# Antibody Fv against an AraC family transcriptional regulator from Fusicatenibacter

Target sequence: MIQDLAPKTESDDTPRKIMAYINEHYGDSSLSVTSASEAFSMSSSYLSTYFKKHLDVTFSKYLEGLRIEKACELIRNSDLNIEAIAAEVGYTNSLSFRRAFKKVMGMPPSSYR

Starting heavy (HC) and light (LC) chains, each numbered sequentially: VH: QVQLQQPGSELVRPGASVKLSCKASGYELTGFALHWVKQRPGQGLEWIGNILLVGGNTNYNEKFKRKATLTVDTSSNTAYMELSSLTSEDSAVYFCTVLPEDYWGQGTSVTVSS VL: DVVMTQTPLSLPVSLGDQASISCRSSQSLLDSDGENWLHWYLQKPGQSPKLLIYKASNRASGVPDRFSGSGSGTDFTLKISRVEAEDLGVYFCSQNMNGRPTFGGGTKLEIK

The predicted pose of the binder on its target:
């Protein structure tokens, strides 16, 4: 069946739906191209190519940027320590979070307060 | 190859506004914060603020909150800084950069002149 | 704001001399991972700054080994073991530790 092999939606809707899914699940440390592709019944390679083509950024870079944006909001708007913030935005350990924050922001997360 | 492209100069009148562009290209930059820095001759460098290219979130130096507005057009990977209510104190070179990385735009020289 | 104080403001040298530039911060730049968020740049007239040393002591790609950085916390030093003509210009330190990057006032390295 052609629809079983092709994207499920019109081209304009599918990128927004993938972005909405990422925006809803960024806090899940297991979120990946693979888990997202399963959620959209696509191959991982198709979703990766589709995402890059329509959004001009890789899935991983988009997710990293989103998690760090949400971390900045938590740093400003809450009393959570850095370890708790890392977990809240989807990192399994604080070292990985601090590395990502430093890469994206060019400064350590503790100084952002 | 990573590049930050800025126009070379802008000549503007006092009281007007100017919108400076910084076009980012290169795979590694699309997930980073882009910083803006002001340099006047003899006065050193001042950080204005940053913007995340993916989501558009901004952070400002309090000194510049009423002077500068940072935006991004994600479809063209271009960041913008609008400087408002221009005075001679705004005459400077303005850089976009990814700190501390070695990715700096060439700078835009803004001259505020009647 | 973290105040960054550089000395000297002007450093006249002969080619081949050793040069030393000091940068002092009003607050510690050492983070919980043991990294110092102090960086050194060289800026030549009409050019954008070029990164020399990041995180106090790490040479950026393509920077010759005659450049070295040292220090921790609040006191940092940039050394050039043998000054060459290409090294002339204004050196400045910067910090990214406290969420609002600030810069030293600069040190002009120039020929006597």
């Amino acid at each position: 069946m052609i629809q079983d092999l092709a994207p499920k939606t019109e081209s304009d809707d599918t990128p927004r739906k993938i972005m909405a899914y990422i925006n809803e699940h960024y806090g899940d440390s297991s979120l990946s191209v693979t888990s997202a592709s399963e959620a959209f019944s696509m191959s991982s390679s198709y979703l990766s190519t589709y995402f890059k083509k329509h959004l001009d950024v890789t899935f991983s870079k988009y997710l990293e940027g989103l998690r760090i944006e949400k971390a900045c909001e938590l740093i400003r708007n809450s009393d959570l320590n850095i370890e708790a913030i890392a977990a809240e935005v989807g990192y399994t350990n604080s070292l990985s979070f601090r590395r990502a924050f430093k890469k994206v922001m060019g400064m350590p997360p503790s100084s952002y307060r | 190859q990573v590049q930050l492209q800025q126009p070379g100069s802008e000549l503007v009148r006092p009281g007007a506004s100017v919108k400076l562009s910084c076009k980012a290209s290169g795979y590694e930059l699309t997930g980073f914060a882009l910083h803006w820095v002001k340099q006047r001759p003899g006065q050193g460098l001042e950080w204005i603020g940053n913007i995340l290219l993916v989501g558009g979130n901004t952070n400002y130096n309090e000194k510049f909150k009423r002077k500068a507005t940072l935006t991004v057009d994600t479809s063209s990977n271009t960041a913008y800084m609008e400087l408002s209510s221009l005075t001679s104190e705004d005459s400077a070179v303005y850089f976009c950069t990814v700190l501390p990385e070695d990715y700096w735009g060439q700078g835009t020289s803004v001259t505020v002149s009647s | 704001d973290v105040v960054m104080t550089q000395t000297p403001l002007s450093l006249p040298v002969s080619l081949g001399d050793q040069a030393s530039i000091s940068c002092r911060s009003s607050q510690s730049l050492l983070d919980s991972d043991g990294e110092n968020w102090l960086h050194w740049y060289l800026q030549k007239p009409g050019q954008s700054p070029k990164l020399l040393i990041y995180k106090a002591s790490n040479r950026a790609s393509g920077v010759p080994d005659r450049f070295s950085g040292s220090g921790s916390g609040t006191d940092f030093t940039l050394k050039i073991s043998r000054v060459e003509a290409e090294d002339l210009g204004v050196y400045f330190c910067s910090q990214n530790m406290n969420g609002r990057p600030t810069f030293g006032g600069g040190t002009k390295l120039e020929i006597k």

All structures and binding effects described here are computed rather than measured.

## Round 1: LC N96S

LC N96S, in CDR-L3, outperforms the starting design in silico. Asn96 hydrogen-bonds to the backbone of target Gly106 and rests against target Met107. Serine keeps the bond and gives up the Met107 contact, which suggests that a smaller polar group fits more easily beside this loop. The variant becomes the parent.

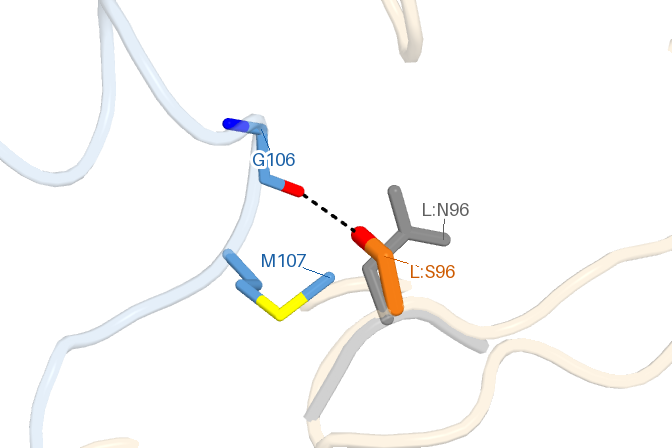
LC N96S beside target Gly106 and Met107, with the old side chain gray, the new one orange and the target's residues blue. These views use one predicted model apiece and draw its polar contacts as dashes; only those that persist from model to model count as bonds in the text.

## Round 2: HC T30I/F32Y

The predicted effect of HC T30I/F32Y, both in CDR-H1, is positive. Thr30 only grazes target Asp56 and Val57, whereas isoleucine makes a nonpolar contact with Val57. Phe32 lies against target Lys103 and Val104; tyrosine keeps Lys103 and can use its hydroxyl to hydrogen-bond to target Lys61.

In CDR-H2, HC Val54 gains contact with target Leu66, and the HC Gly55 and Gly56 backbones gain bonds to target Glu69. Neither replacement can be credited alone, and both are carried forward.

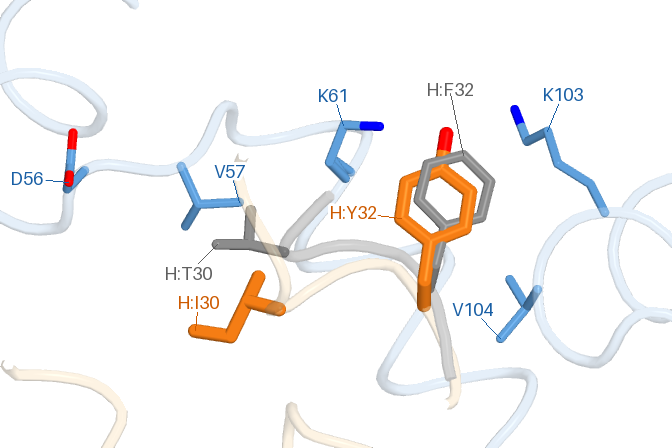
HC T30I/F32Y with target Asp56, Val57, Lys61, Lys103 and Val104.

## Round 3: HC L52I/G56R

HC L52I/G56R, in CDR-H2, underperforms the parent in silico by a wide margin. Isoleucine keeps the contact of Leu52 with target Met105 and adds target Glu69. Arg56 loses the backbone hydrogen bond that glycine makes to Glu69 and forms no salt bridge in return. LC Pro101 also leaves target Met107. The loop may need glycine's flexibility, though the branching of Ile52 could contribute too.

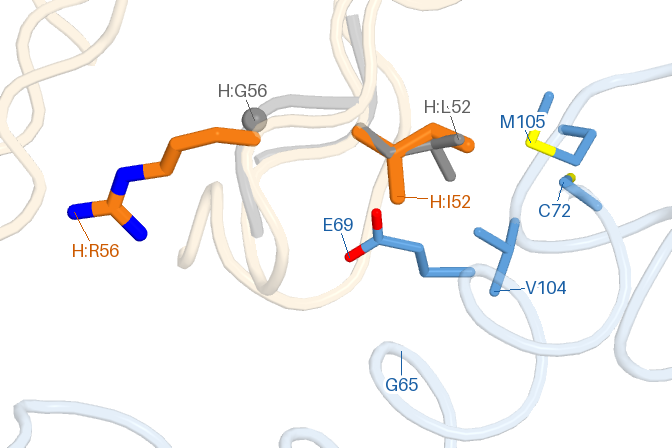
HC L52I/G56R near target Glu69, Cys72 and Met105.

## Round 4: HC E28H/LC D31Y

For HC E28H/LC D31Y, the predicted effect is strongly negative. In CDR-H1, histidine removes a like-charge pairing with target Asp56 and hydrogen-bonds to that residue's backbone. In CDR-L1, tyrosine lies against target Pro108 and Pro109 but cannot form the salt bridge that Asp31 makes with target Lys102.

The neighboring bridges, from LC Asp33 to target Arg98 and from LC Glu35 to Lys102, disappear too. Disruption of this charged cluster is the likelier cause, although the replacements are not tested separately.

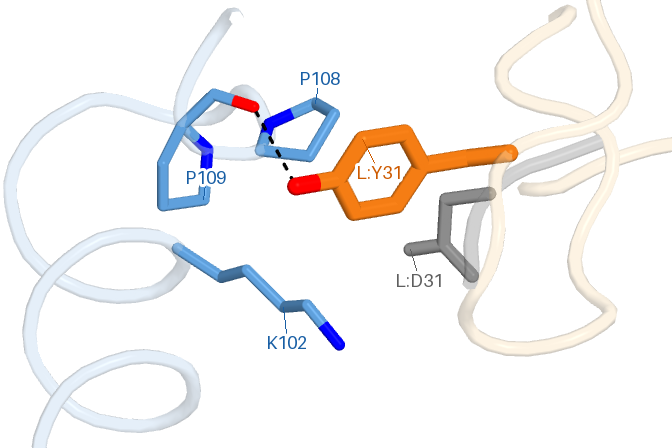
LC D31Y with target Lys102, Pro108 and Pro109.

## Round 5: HC V54Y/LC E35H

HC V54Y/LC E35H falls far below the parent in silico. In the parent, HC Val54 nestles against target Tyr62, Gly65 and Leu66, and LC Glu35 pairs with target Lys102. The variant cannot be placed reliably on the target, so its contacts are unknown. Tyrosine may be too bulky for the valine's site, and histidine gives up a complementary charge.

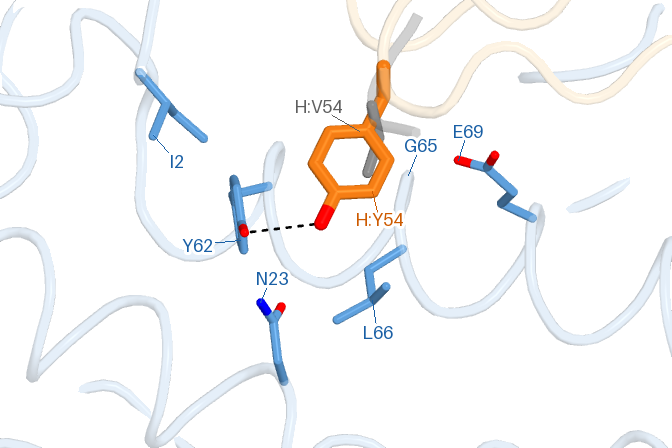
HC V54Y with target residues including Tyr62, Gly65, Leu66 and Glu69.

## Round 6: LC M97F

The predicted effect of LC M97F, in CDR-L3, is neutral. Met97 makes a backbone hydrogen bond to target Ser111, while Phe97 instead leans against target Pro108. Rings often sit well on proline, but here the exchange appears to be an even one, and methionine stays.

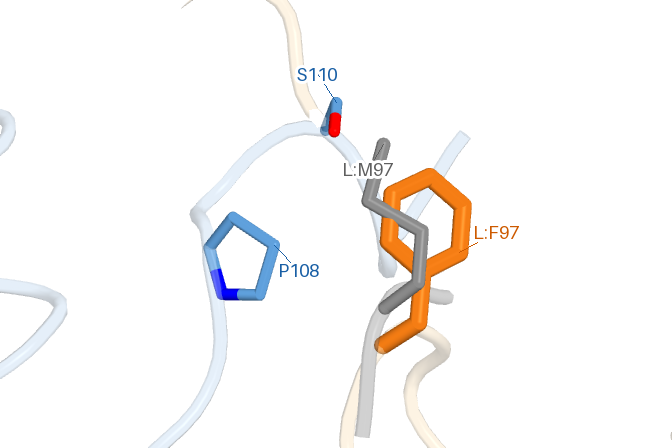
LC M97F near target Pro108 and Ser110.

## Round 7: HC E28D

HC E28D performs about as well as the parent in silico. Glu28 sits close to the like-charged target Asp56. The shorter aspartate avoids that pairing and touches target Lys61 without forming a salt bridge. The repulsion is probably a minor cost, and the replacement is not kept.

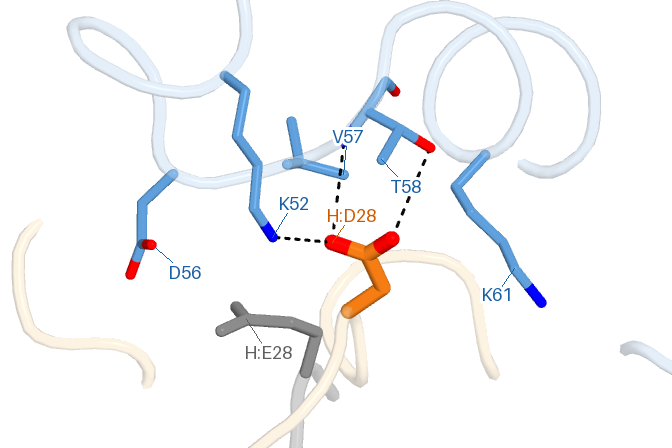
HC E28D with target Lys52, Asp56, Val57, Thr58 and Lys61.

## Round 8: HC G55A/LC D33F

HC G55A/LC D33F has a large negative predicted effect. LC Asp33 forms salt bridges with target Arg98 and Lys102; phenylalanine offers only surface contact with target Leu95 and Arg98.

Ala55 retains glycine's backbone bond to target Glu69, but the bonds around it shift from HC Gly56 and Asn57 to HC Leu53 and Val54. HC His35 also loses its hydrogen bond to the backbone of target Met105. Either the lost charge or the rearranged CDR-H2 could account for the drop.

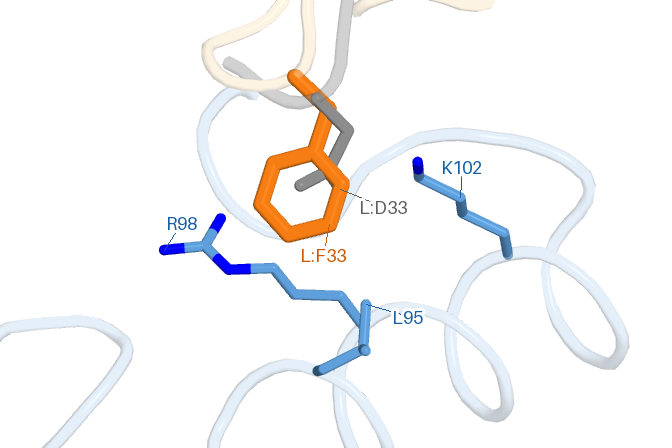
LC D33F with target Leu95, Arg98 and Lys102.

## Round 9: HC G31D/A33V

In silico, HC G31D/A33V in CDR-H1 underperforms badly. Gly31 hardly reaches the target, while aspartate forms a salt bridge with target Lys61 but also approaches the like-charged target Glu64. Val33 preserves alanine's backbone bond to target Val104 and its contact with Met105.

However, the binder shifts on the target, separating HC His35 from target Met105, HC Val54 from Leu66 and HC Gly55 from Glu69. The added bulk or the mixed charges may be responsible, and the new salt bridge does not compensate.

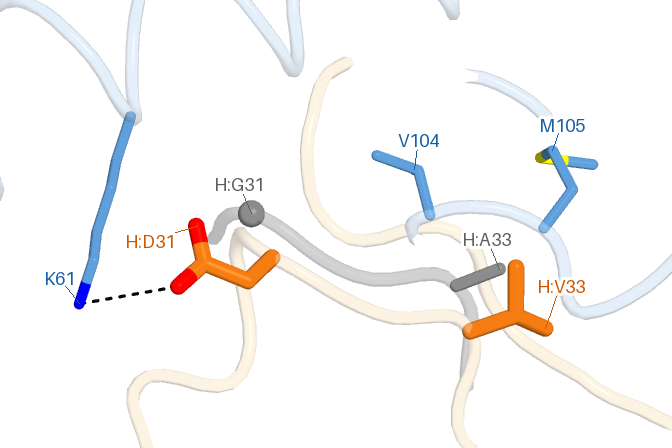
HC G31D/A33V with target Lys61, Val104 and Met105.

## Round 10: HC A33T

HC A33T gives a negative predicted effect. Threonine keeps the backbone bond to target Val104 and adds a side-chain bond to the same residue's backbone, but loses alanine's contact with target Met105. HC His35 no longer bonds to Met105, nor HC Gly55 and Gly56 to target Glu69. Valine and threonine both branch at the beta carbon, and both variants lose the His35 bond, suggesting that position 33 has little spare room.

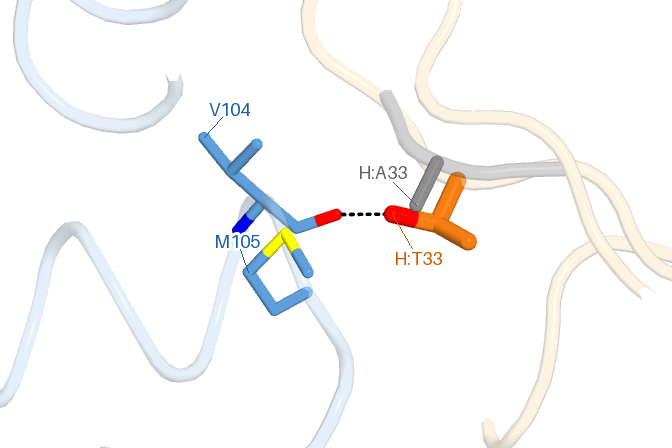
HC A33T beside target Val104 and Met105.

## Round 11: HC N57Y

HC N57Y, in CDR-H2, outperforms the parent in silico. Asn57 touches target Glu69, bonds to it through the backbone, and hydrogen-bonds to target Arg76. Tyrosine preserves all of this and spreads its contacts over target Cys72, Glu73 and Arg76. The gain probably comes from covering more of the helix without sacrificing polar contacts. This variant is the new parent.

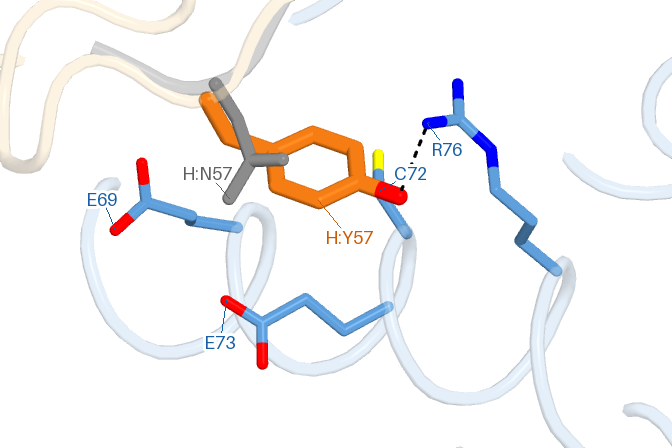
HC N57Y with target Glu69, Cys72, Glu73 and Arg76.

## Round 12: HC G31P

HC G31P leaves predicted binding essentially unchanged. Proline makes firmer contact with target Lys61 than glycine does, but HC Tyr32 loses both its hydrogen bond and its packing with that lysine. The gain and loss seem to cancel, and glycine stays.

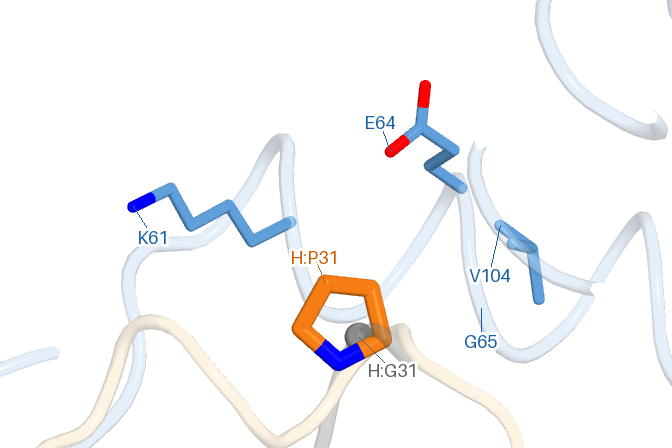
HC G31P with target Lys61, Glu64, Gly65 and Val104.

## Round 13: HC E28D/LC M97H

HC E28D/LC M97H is on a par with the parent in silico. HC Glu28 only skims the target in this parent, whereas aspartate touches target Val57 and Lys61. LC His97 lacks methionine's backbone bond to target Ser111 and keeps only a faint contact with Pro108. Together with rounds 6 and 7, this suggests that both positions are tolerant. Neither replacement is kept.

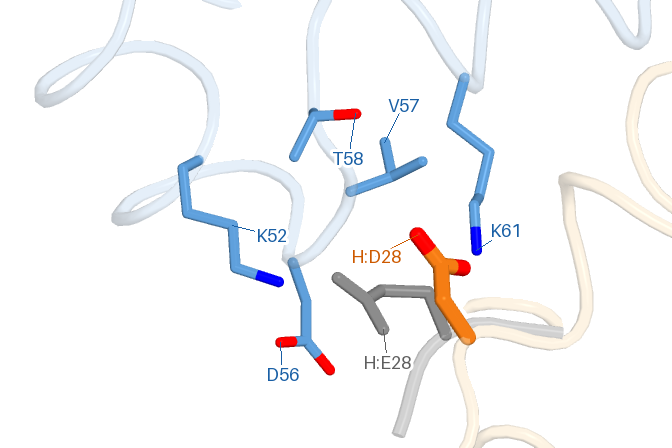
HC E28D with target Lys52, Asp56, Val57, Thr58 and Lys61.

## Round 14: HC V54P

With HC V54P, the design underperforms the parent in silico. Proline retains valine's contacts with target Tyr62, Gly65 and Leu66 but not with Glu69, and HC His35 loses its bond to the target Met105 backbone. The rigid ring may fill the site less well or constrain CDR-H2.

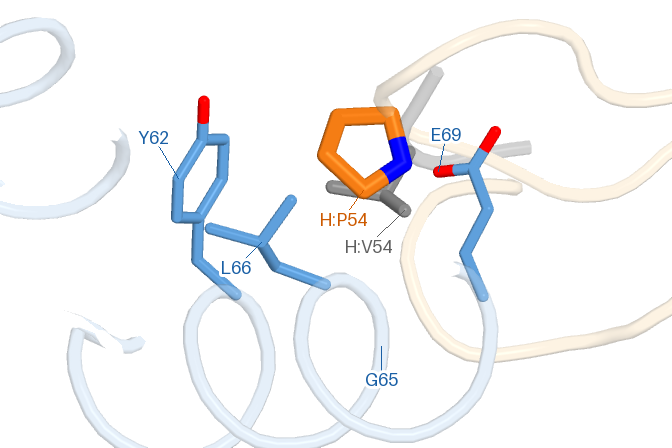
HC V54P with target Tyr62, Gly65, Leu66 and Glu69.

## Round 15: HC E28D/LC G99S

The predicted effect of HC E28D/LC G99S is negligible. HC Asp28 again touches target Lys61. In CDR-L3, Gly99 only brushes target Met107 and Ser111, while serine makes a backbone-to-backbone hydrogen bond with Ser111. The extra bond brings no evident benefit, and the parent is unchanged.

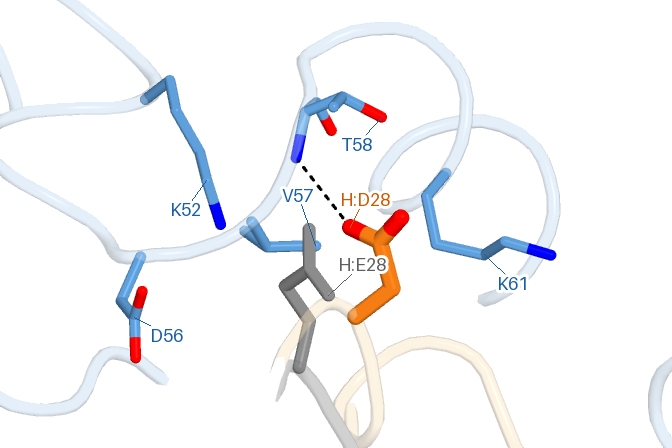
HC E28D near target Lys52, Asp56, Val57, Thr58 and Lys61.

## Round 16: HC T58N/L99R

HC T58N/L99R underperforms heavily in silico. In CDR-H2, Thr58 is only just within reach of target Arg76, and asparagine makes a backbone bond to it. In CDR-H3, Leu99 lightly touches target Met105 and Gly106, and arginine has similarly slight contact with target Lys103, Val104 and Gly106. HC Tyr27 and Pro100 gain contacts with target Thr58 and Lys103 respectively, while HC Tyr32 stops resting against Lys61.

These changes do not explain so large a drop, though an unpaired positive charge near the target's lysines may contribute. The parent stays.

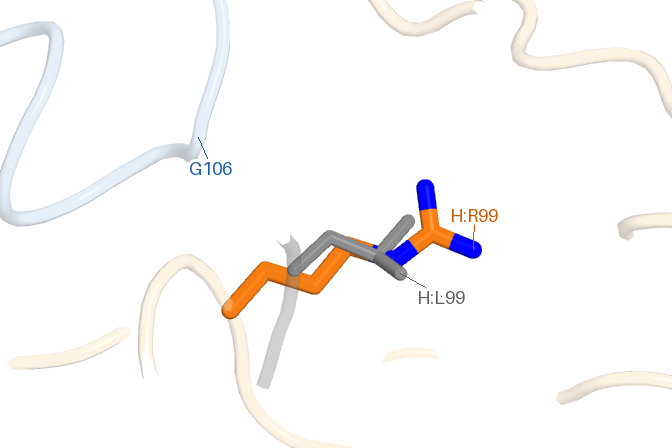
HC L99R beside target Gly106.

## Final design

The best design is the round 11 variant, which carries HC T30I/F32Y/N57Y and LC N96S. It far outperforms the starting design in silico, and its interface is predicted with confidence.

Final sequences: VH: QVQLQQPGSELVRPGASVKLSCKASGYELIGYALHWVKQRPGQGLEWIGNILLVGGYTNYNEKFKRKATLTVDTSSNTAYMELSSLTSEDSAVYFCTVLPEDYWGQGTSVTVSS VL: DVVMTQTPLSLPVSLGDQASISCRSSQSLLDSDGENWLHWYLQKPGQSPKLLIYKASNRASGVPDRFSGSGSGTDFTLKISRVEAEDLGVYFCSQSMNGRPTFGGGTKLEIK

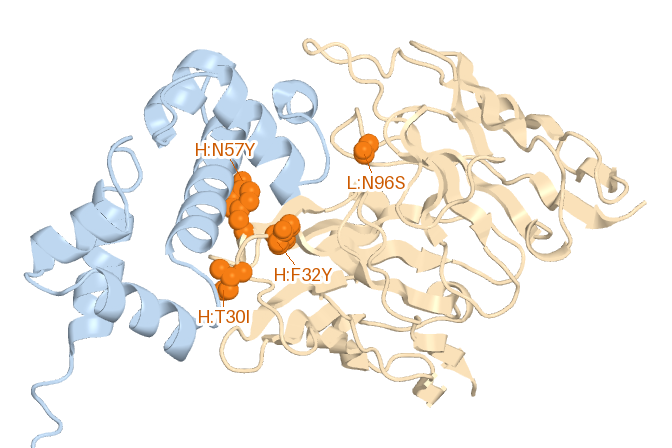
The final complex, with the target pale blue, the binder pale orange and the side chains that differ from the start as orange spheres.

## What the predictions favor

Along the target helix from Lys61 to Arg76, the predictions favor a compact nonpolar valine at HC 54 and tyrosine at HC 57, which adds surface while keeping hydrogen bonds. Between them, HC Gly55 and Gly56 present their backbones to target Glu69, with HC Leu52 alongside. HC Ile30 and Tyr32, favored as a pair, supply a nonpolar contact with target Val57 and a hydrogen bond to Lys61.

The target's Val104 to Gly106 stretch offers backbone bonding partners, best met here by a small alanine at HC 33, histidine at HC 35 and serine at LC 96. LC Trp37 covers the adjoining loop through Pro108. Target Arg98 and Lys102 appear to call for the acidic LC Asp31, Asp33 and Glu35: every variant replacing one of these fares far worse in silico, though always alongside another replacement.

The predictions argue against branching at HC 33 and proline at HC 54 and, less certainly, against side chains at HC 55 and 56 or arginine at HC 99. HC 28 and LC 97 tolerate some change but show no gain. An added hydrogen bond or salt bridge is not favored when it displaces the contacts already in place.